An arginine on a loop, next to a patch of methionine, proline and leucine side chains, marked the binding site on the target, a DUF2442 domain-containing protein from Streptomyces. The binder was a nanobody, numbered here sequentially along its chain. Every structure and binding effect described was computed, not measured.

Target sequence: MVDLIHLSDGDNSFRVRVLGRRMPGVLPLHDLFDAEVLIESGFVSGRLDLGLYPDDLDGWSRALDVLAAGGDVRWPDDDRSPEIRVQALDREHETPTVRVEDVARSGISVSIPLSLEDGWIHDQRKRLRLVRRKWPSEVLKTSPGAYEWRR

Starting nanobody: DVQLVESGGGLVQPGGSLRLSCAASGRTKSFLFEGWFRQAPGKEREFIGAITYSGKRTYYAVSEKGRFTISRDNSKNTLYLQMNSLRPEDTAVYYCAAVTLGSGPSPDSPFDYWGQGTLVTVSS

Structure prediction before any mutation:
Amino acid sequence: MVDLIHLSDGDNSFRVRVLGRRMPGVLPLHDLFDAEVLIESGFVSGRLDLGLYPDDLDGWSRALDVLAAGGDVRWPDDDRSPEIRVQALDREHETPTVRVEDVARSGISVSIPLSLEDGWIHDQRKRLRLVRRKWPSEVLKTSPGAYEWRR
Amino acid sequence: DVQLVESGGGLVQPGGSLRLSCAASGRTKSFLFEGWFRQAPGKEREFIGAITYSGKRTYYAVSEKGRFTISRDNSKNTLYLQMNSLRPEDTAVYYCAAVTLGSGPSPDSPFDYWGQGTLVTVSS
């Protein structure tokens, strides 16, 4: 397993950990991943199951570009649970903030301020490359809605 | 708990069209994918296609090119399969199925929940 996302400031941490393929061998769902969201602080700790669709790694790459430009993101960007929002700069606290909401079950939400060092986005890009190396894409999209195995 | 109920099956002539529905109830917000399968007499269950819960992504088996369309109506919590240009070899029991958050890998079944099926017969 590999951390796709790890944001930590020594007091608070937020992680998205990739556990592996959920439905290996089922075209086109082979590149679907089981993952988990992990929240840790001196006050709150929590874990939620997260499913990642085949395209979500590319979606995270695009989200990192938005964050690097000072924007805010929701990733994954569809209406799935948990909802994850990252603010690159919380204007009131001048720190990045992650909000997680357990929409499917408890309805509880947690907002986590993180005093991240410079280069934190570069670190997430490195983690994304590691995930892609460990689980290379094995399914090729040939047209909208059409898939086949890579050779 | 989740329940899936198919409807819309029946007898149709070759070249005709049918729209199948799958009503879902229970904790459907935890769905990752919903999909359609079919099983003809004496054959193994065949994957037709799947759609994400949001309805934004669809995935089709290669054999279904252009005749079948999967859609979802989130306001009615209903999955659809539109079948056009039906042929006698499309005769089968059609099943809807769902994959939910947190169920983990299953080597025996790719989907966690299944409906009871609806029969489609294509005959002159």
């Amino acid at each position: 397993m590999v951390d796709l996302i790890h944001l930590s400031d020594g007091d608070n941490s937020f992680r998205v950990r990739v556990l592996g393929r959920r439905m290996p061998g089922v075209l086109p769902l082979h590149d679907l991943f089981d993952a988990e969201v992990l929240i840790e602080s001196g006050f709150v700790s929590g874990r939620l199951d997260l499913g990642l669709y085949p395209d979500d790694l590319d979606g995270w790459s695009r989200a990192l570009d938005v964050l690097a430009a000072g924007g805010d993101v929701r990733w994954p960007d569809d209406d799935r649970s948990p909802e994850i929002r990252v603010q690159a700069l919380d204007r009131e606290h001048e720190t990045p903030t992650v909000r997680v909401e357990d929409v499917a079950r408890s309805g509880i939400s947690v907002s986590i301020p993180l005093s991240l060092e410079d280069g934190w986005i570069h670190d997430q890009r490195k983690r994304l490359r590691l995930v892609r190396r460990k689980w290379p894409s094995e399914v090729l999209k040939t047209s909208p809605g059409a898939y086949e195995w890579r050779r | 708990d989740v329940q899936l109920v198919e409807s819309g099956g029946g007898l149709v002539q070759p070249g005709g069209s049918l729209r199948l529905s799958c009503a879902a109830s229970g904790r459907t917000k935890s769905f990752l994918f919903e999909g359609w399968f079919r099983q003809a007499p004496g054959k193994e269950r065949e994957f037709i296609g799947a759609i994400t819960y949001s309805g934004k992504r669809t995935y089709y088996a290669v054999s279904e090119k252009g005749r079948f369309t999967i859609s979802r109506d989130n306001s009615k919590n209903t999955l659809y399969l539109q079948m056009n240009s039906l042929r006698p070899e499309d005769t089968a029991v059609y099943y809807c199925a769902a994959v939910t958050l947190g169920s983990g890998p299953s080597p025996d079944s790719p989907f966690d929940y299944w409906g009871q099926g609806t029969l489609v017969t294509v005959s002159s």

Each step altered the current lead, initially the starting nanobody, and was compared with it.

R57K changed a CDR2 arginine that lay against target Y53 and formed salt bridges with D55, D56 and D78. The variant's predicted interaction kept roughly the lead's strength, and the change was not retained. Lysine bridged only to D56, suggesting that the full network was dispensable.

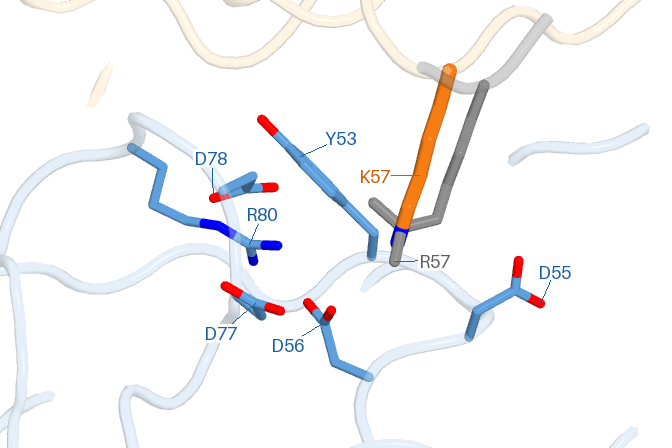
R57K near target Y53, D55, D56 and D78, with the old side chain gray, the new one orange and target residues blue. The close-ups each come from a single predicted structure, whose polar contacts are dashed; the description keeps to bonds found in a majority of the models.

T58I/L101F altered a CDR2 threonine that grazed target G145 and Y147, and a CDR3 leucine resting on target D49, L50 and S81. This binder was predicted to underperform the current lead. No reliable pose emerged, and neither change could be singled out.

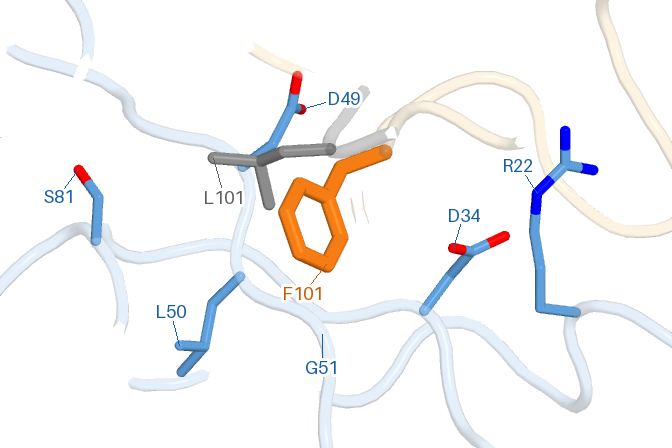
L101F beside target D49, L50 and S81.

G104W/P110F replaced a CDR3 glycine at the fringe of target R22 and D34, and a proline against target M23. Predicted binding was weaker. The complex could not be modelled with confidence; the large rings may have crowded the site or reshaped the loop.

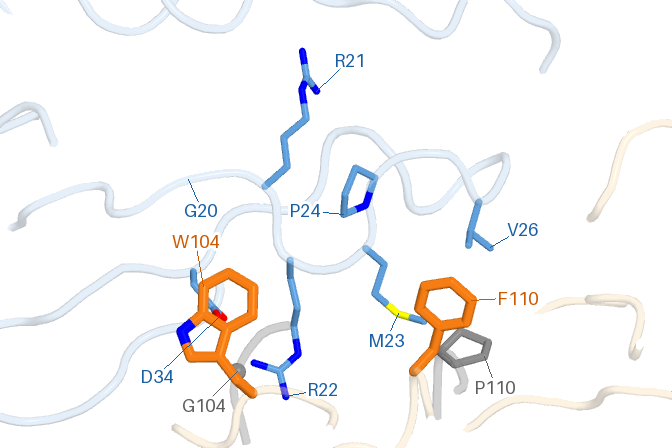
G104W/P110F near target R22, M23 and D34.

T100V changed a CDR3 residue with a backbone hydrogen bond to target R22. The computed interaction held about the same strength, so the lead stayed. Valine only brushed R22, implying that the bond contributed little.

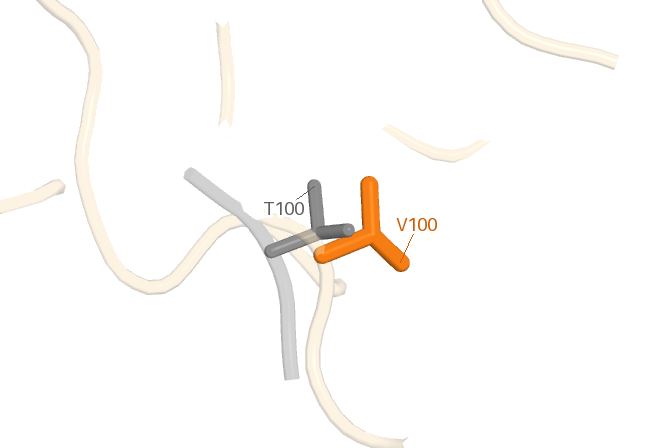
T100V, with no target residue close enough to be drawn.

R27H removed a CDR1 positive charge close to target R105. The variant approximately matched the current lead in prediction and was not kept. Histidine made no steady target contact, so any repulsion it relieved was probably minor.

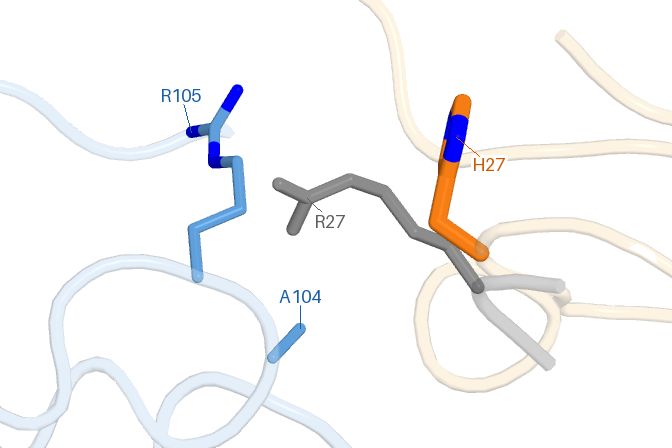
R27H near target A104 and R105.

S103Q lengthened a CDR3 residue that hydrogen-bonded to target R22. Predicted binding was stronger, and this variant became the current lead. Glutamine merely skimmed R22 and D34, and binder Y60 lost its packing on target G145, so the contacts did not explain the gain.

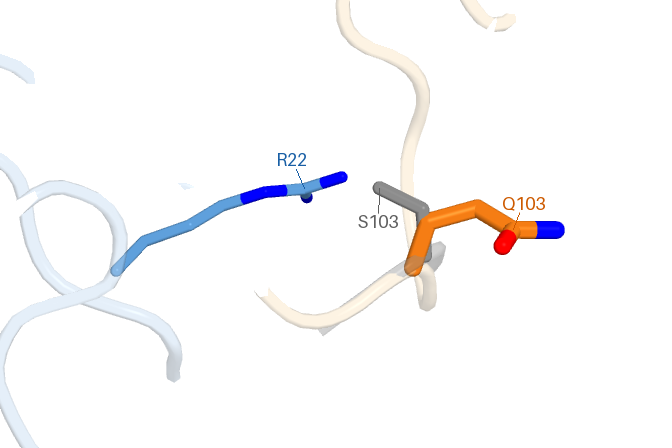
S103Q beside target R22.

L32I changed the binder's CDR1 leucine, which lay on target G51 and Y53 and made a backbone hydrogen bond to the latter. The modelled interaction lost strength against the lead. Isoleucine held on to Y53 but not G51, and binder K29 left target A104. Branching nearer the backbone probably suited this surface less well.

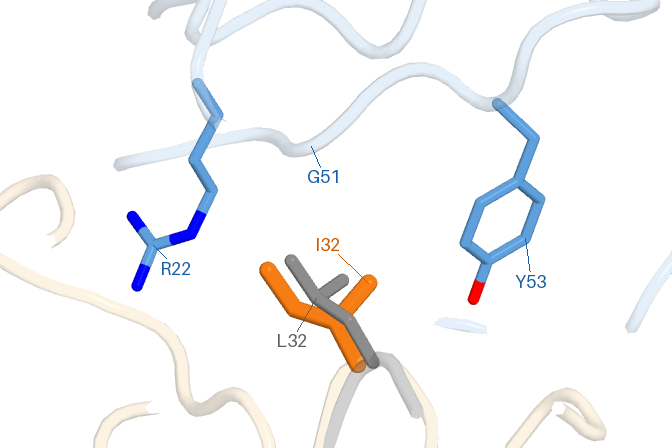
L32I with target R22, G51 and Y53.

T52S trimmed a CDR2 threonine that leaned on target Y53. This binder was predicted to roughly match the current lead, which stayed in place. Serine made the same contact, suggesting that the methyl group mattered little.

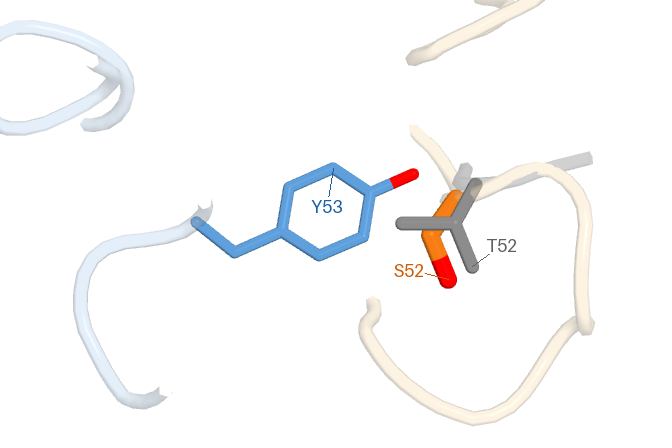
T52S beside target Y53.

Y59N/T100W replaced a CDR2 tyrosine spanning target P28, L29, P54 and Y147, and the threonine with a backbone bond to target R22. Computed binding was far weaker. There was no dependable pose to inspect; losing a broad aromatic contact, adding bulk in CDR3, or both could have been responsible.

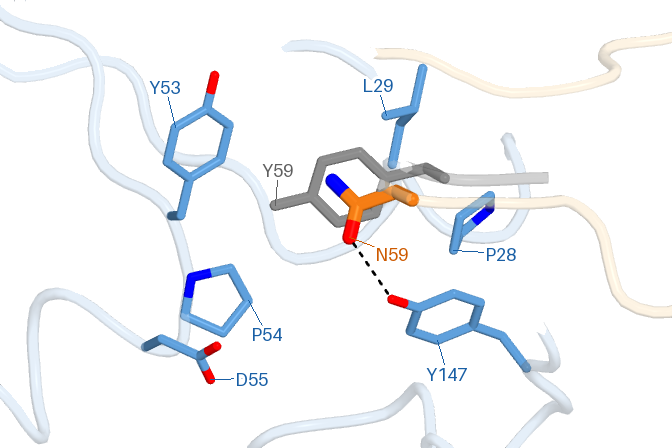
Y59N among target P28, L29, P54 and Y147.

L32G removed the binder side chain covering target G51 and Y53. The predicted interaction lost a great deal of strength, and the binder could not be placed with confidence. Together with L32I, this suggested that both the bulk and the shape of leucine counted.

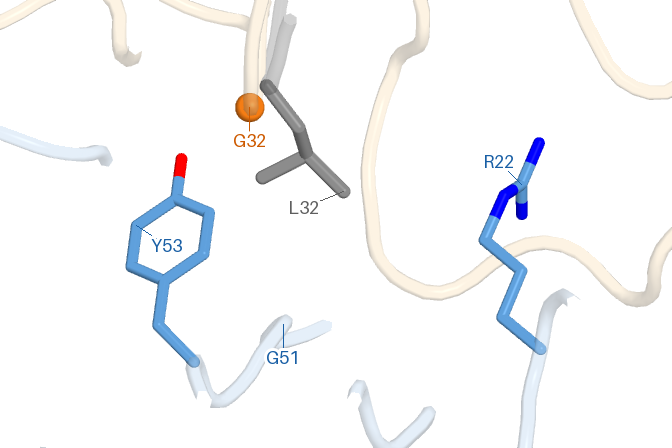
L32G with target R22, G51 and Y53.

Y59F/T100V took the hydroxyls from the tyrosine on target P28, L29, P54 and Y147 and from the threonine beside target R22. The variant underperformed the current lead in prediction. Phenylalanine kept those contacts except P54, while valine hardly reached R22. Binder G102 gained a backbone hydrogen bond to target D49, but binder F33 left target Y53. Since T100V alone had been neutral earlier, the tyrosine hydroxyl was the likelier loss.

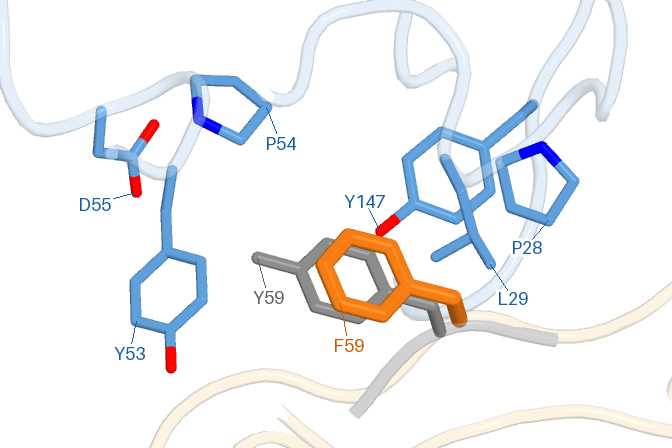
Y59F among target P28, L29, P54 and Y147.

F33V shrank a CDR1 side chain that touched target L29, L32 and Y53. Predicted binding was stronger, and the change joined S103Q in the current lead. Valine touched only L29. The ring may have been too large for the space, although the contacts alone did not show why.

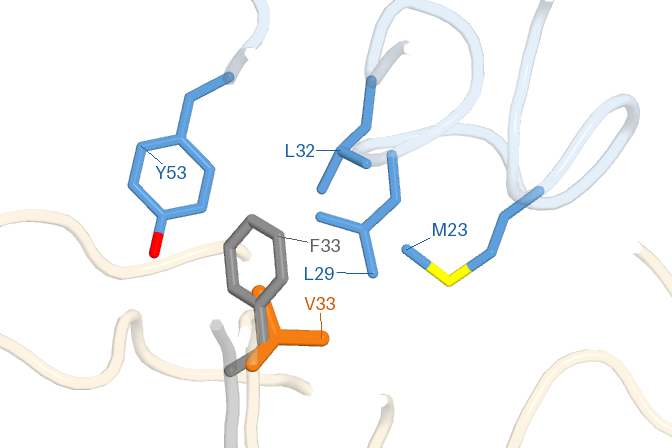
F33V with target M23, L29, L32 and Y53.

K29F/V99D changed a CDR1 lysine against target A104 and a CDR3 valine against target R22 and M23. The computed interaction gained strength, and both changes were carried forward. Aspartate kept the packing and took over the salt bridge to R22 from binder D112, while F29 had no steady partner. Binder S30 also gained a hydrogen bond to the backbone of target S81. The new charge pair was a plausible cause, but neither change was tested alone.

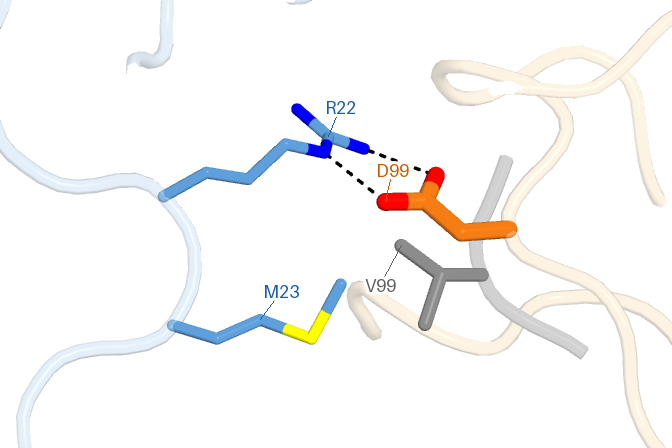
V99D beside target R22 and M23.

R57W replaced the CDR2 arginine, which in this lead formed a salt bridge with target D55. The binder was predicted to underperform the current lead by a wide margin. Tryptophan scarcely met D55, the pose shifted, and binder Y53 came away from target D79 and R80. A bulky neutral ring probably suited this acidic region less than arginine or lysine did.

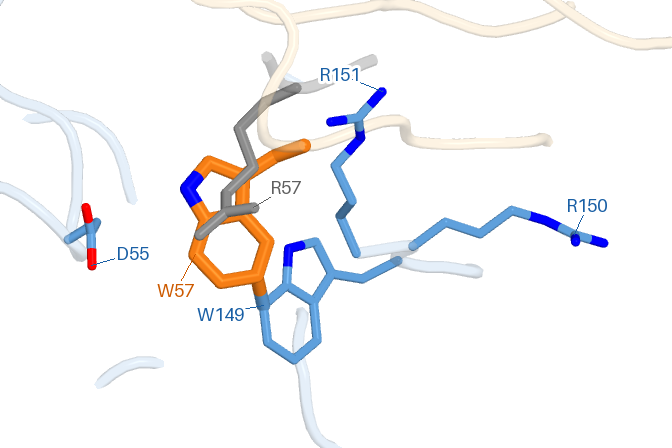
R57W near target D55, W149, R150 and R151.

T52S/Q103V altered the threonine on target Y53 and the glutamine, which by then rested on target R105. Modelled binding was weaker. Serine kept its contact and valine made a backbone hydrogen bond to target R22, while binder Y53 lost target D79 and R80. The earlier tolerance of T52S pointed tentatively to Q103V, perhaps because valine lacked glutamine's reach.

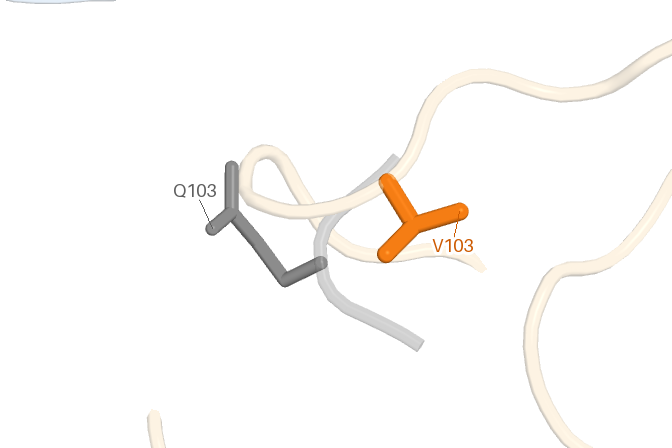
Q103V, with the old binder laid onto the new pose and no target residue close enough to be drawn.

R57K/D99T changed the binder residues that formed salt bridges with target D55 and R22, respectively. The predicted interaction lost much of its strength. Both bridges vanished in a shifted pose, where lysine grazed target P54 and threonine hydrogen-bonded to R22 and touched target L29. R57K had been neutral in the starting nanobody, so losing the acid was the likelier cause, though lysine may have cost more here.

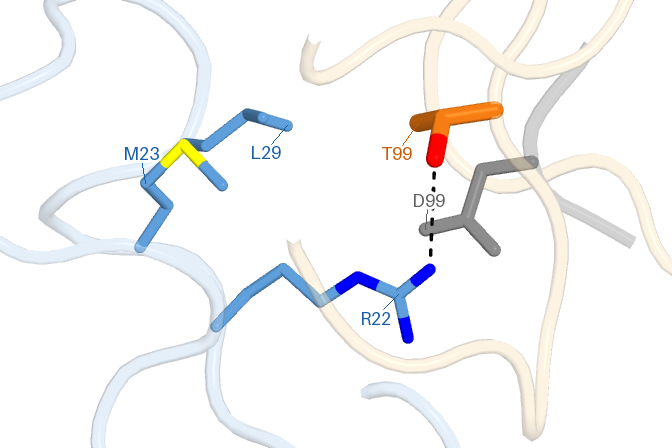
D99T with target R22, M23 and L29.

A50V enlarged a CDR2 alanine that had no steady target contact. This binder fell far short of the current lead in prediction. Valine reached target L29, but binder Y53 lost target R80 and binder D99 lost target M23. The added bulk may have kept neighboring residues from seating properly.

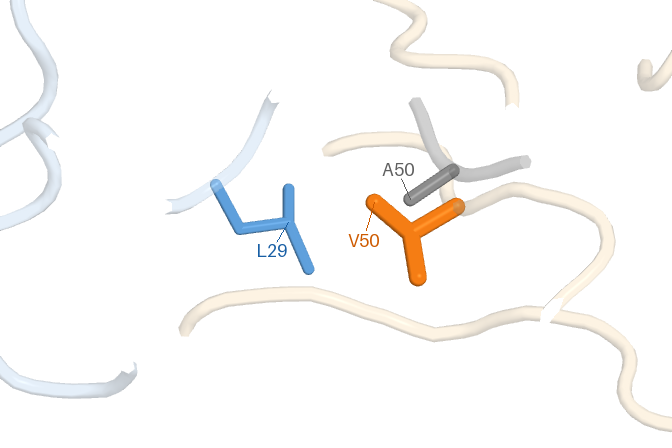
A50V beside target L29.

The best design of the series carried K29F/F33V/V99D/S103Q. Its predicted binding was far stronger than that of the starting nanobody, and its interface was modelled with moderate confidence.

Final sequence: DVQLVESGGGLVQPGGSLRLSCAASGRTFSFLVEGWFRQAPGKEREFIGAITYSGKRTYYAVSEKGRFTISRDNSKNTLYLQMNSLRPEDTAVYYCAADTLGQGPSPDSPFDYWGQGTLVTVSS

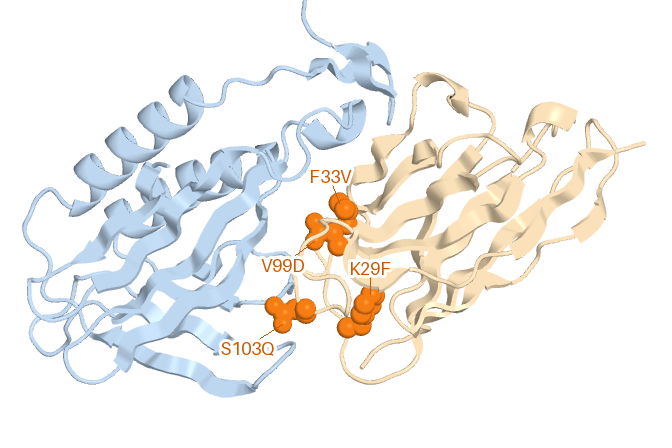
The final complex, with the target pale blue, the binder pale orange and the side chains that differ from the start as orange spheres.

Overall, the predictions favored a binder that covered the target's nonpolar patch and paired with the charges around it. Binder F47, Y59, P110 and F111 together covered target M23, P28 and L29, with tyrosine apparently preferred at 59. Leucine was the best residue tried at binder position 32, against target G51 and Y53, and binder L101 lay on target D49 and L50. The favored charges were an acid at 99 facing target R22, introduced together with F29, and a base at 57 facing target D55. Valine did better than phenylalanine at 33, and glutamine was preferred at 103, while 27, 52 and 100 tolerated modest changes.

The predictions argued against enlarging binder A50, removing or rebranching the leucine at 32, and giving up the charge pairs. Every variant that added a large aromatic residue to CDR3 also fared worse, though always in a double change. Extra contacts were no guarantee of stronger predicted binding: position 33 did better touching less of the target, and position 50 did worse touching more.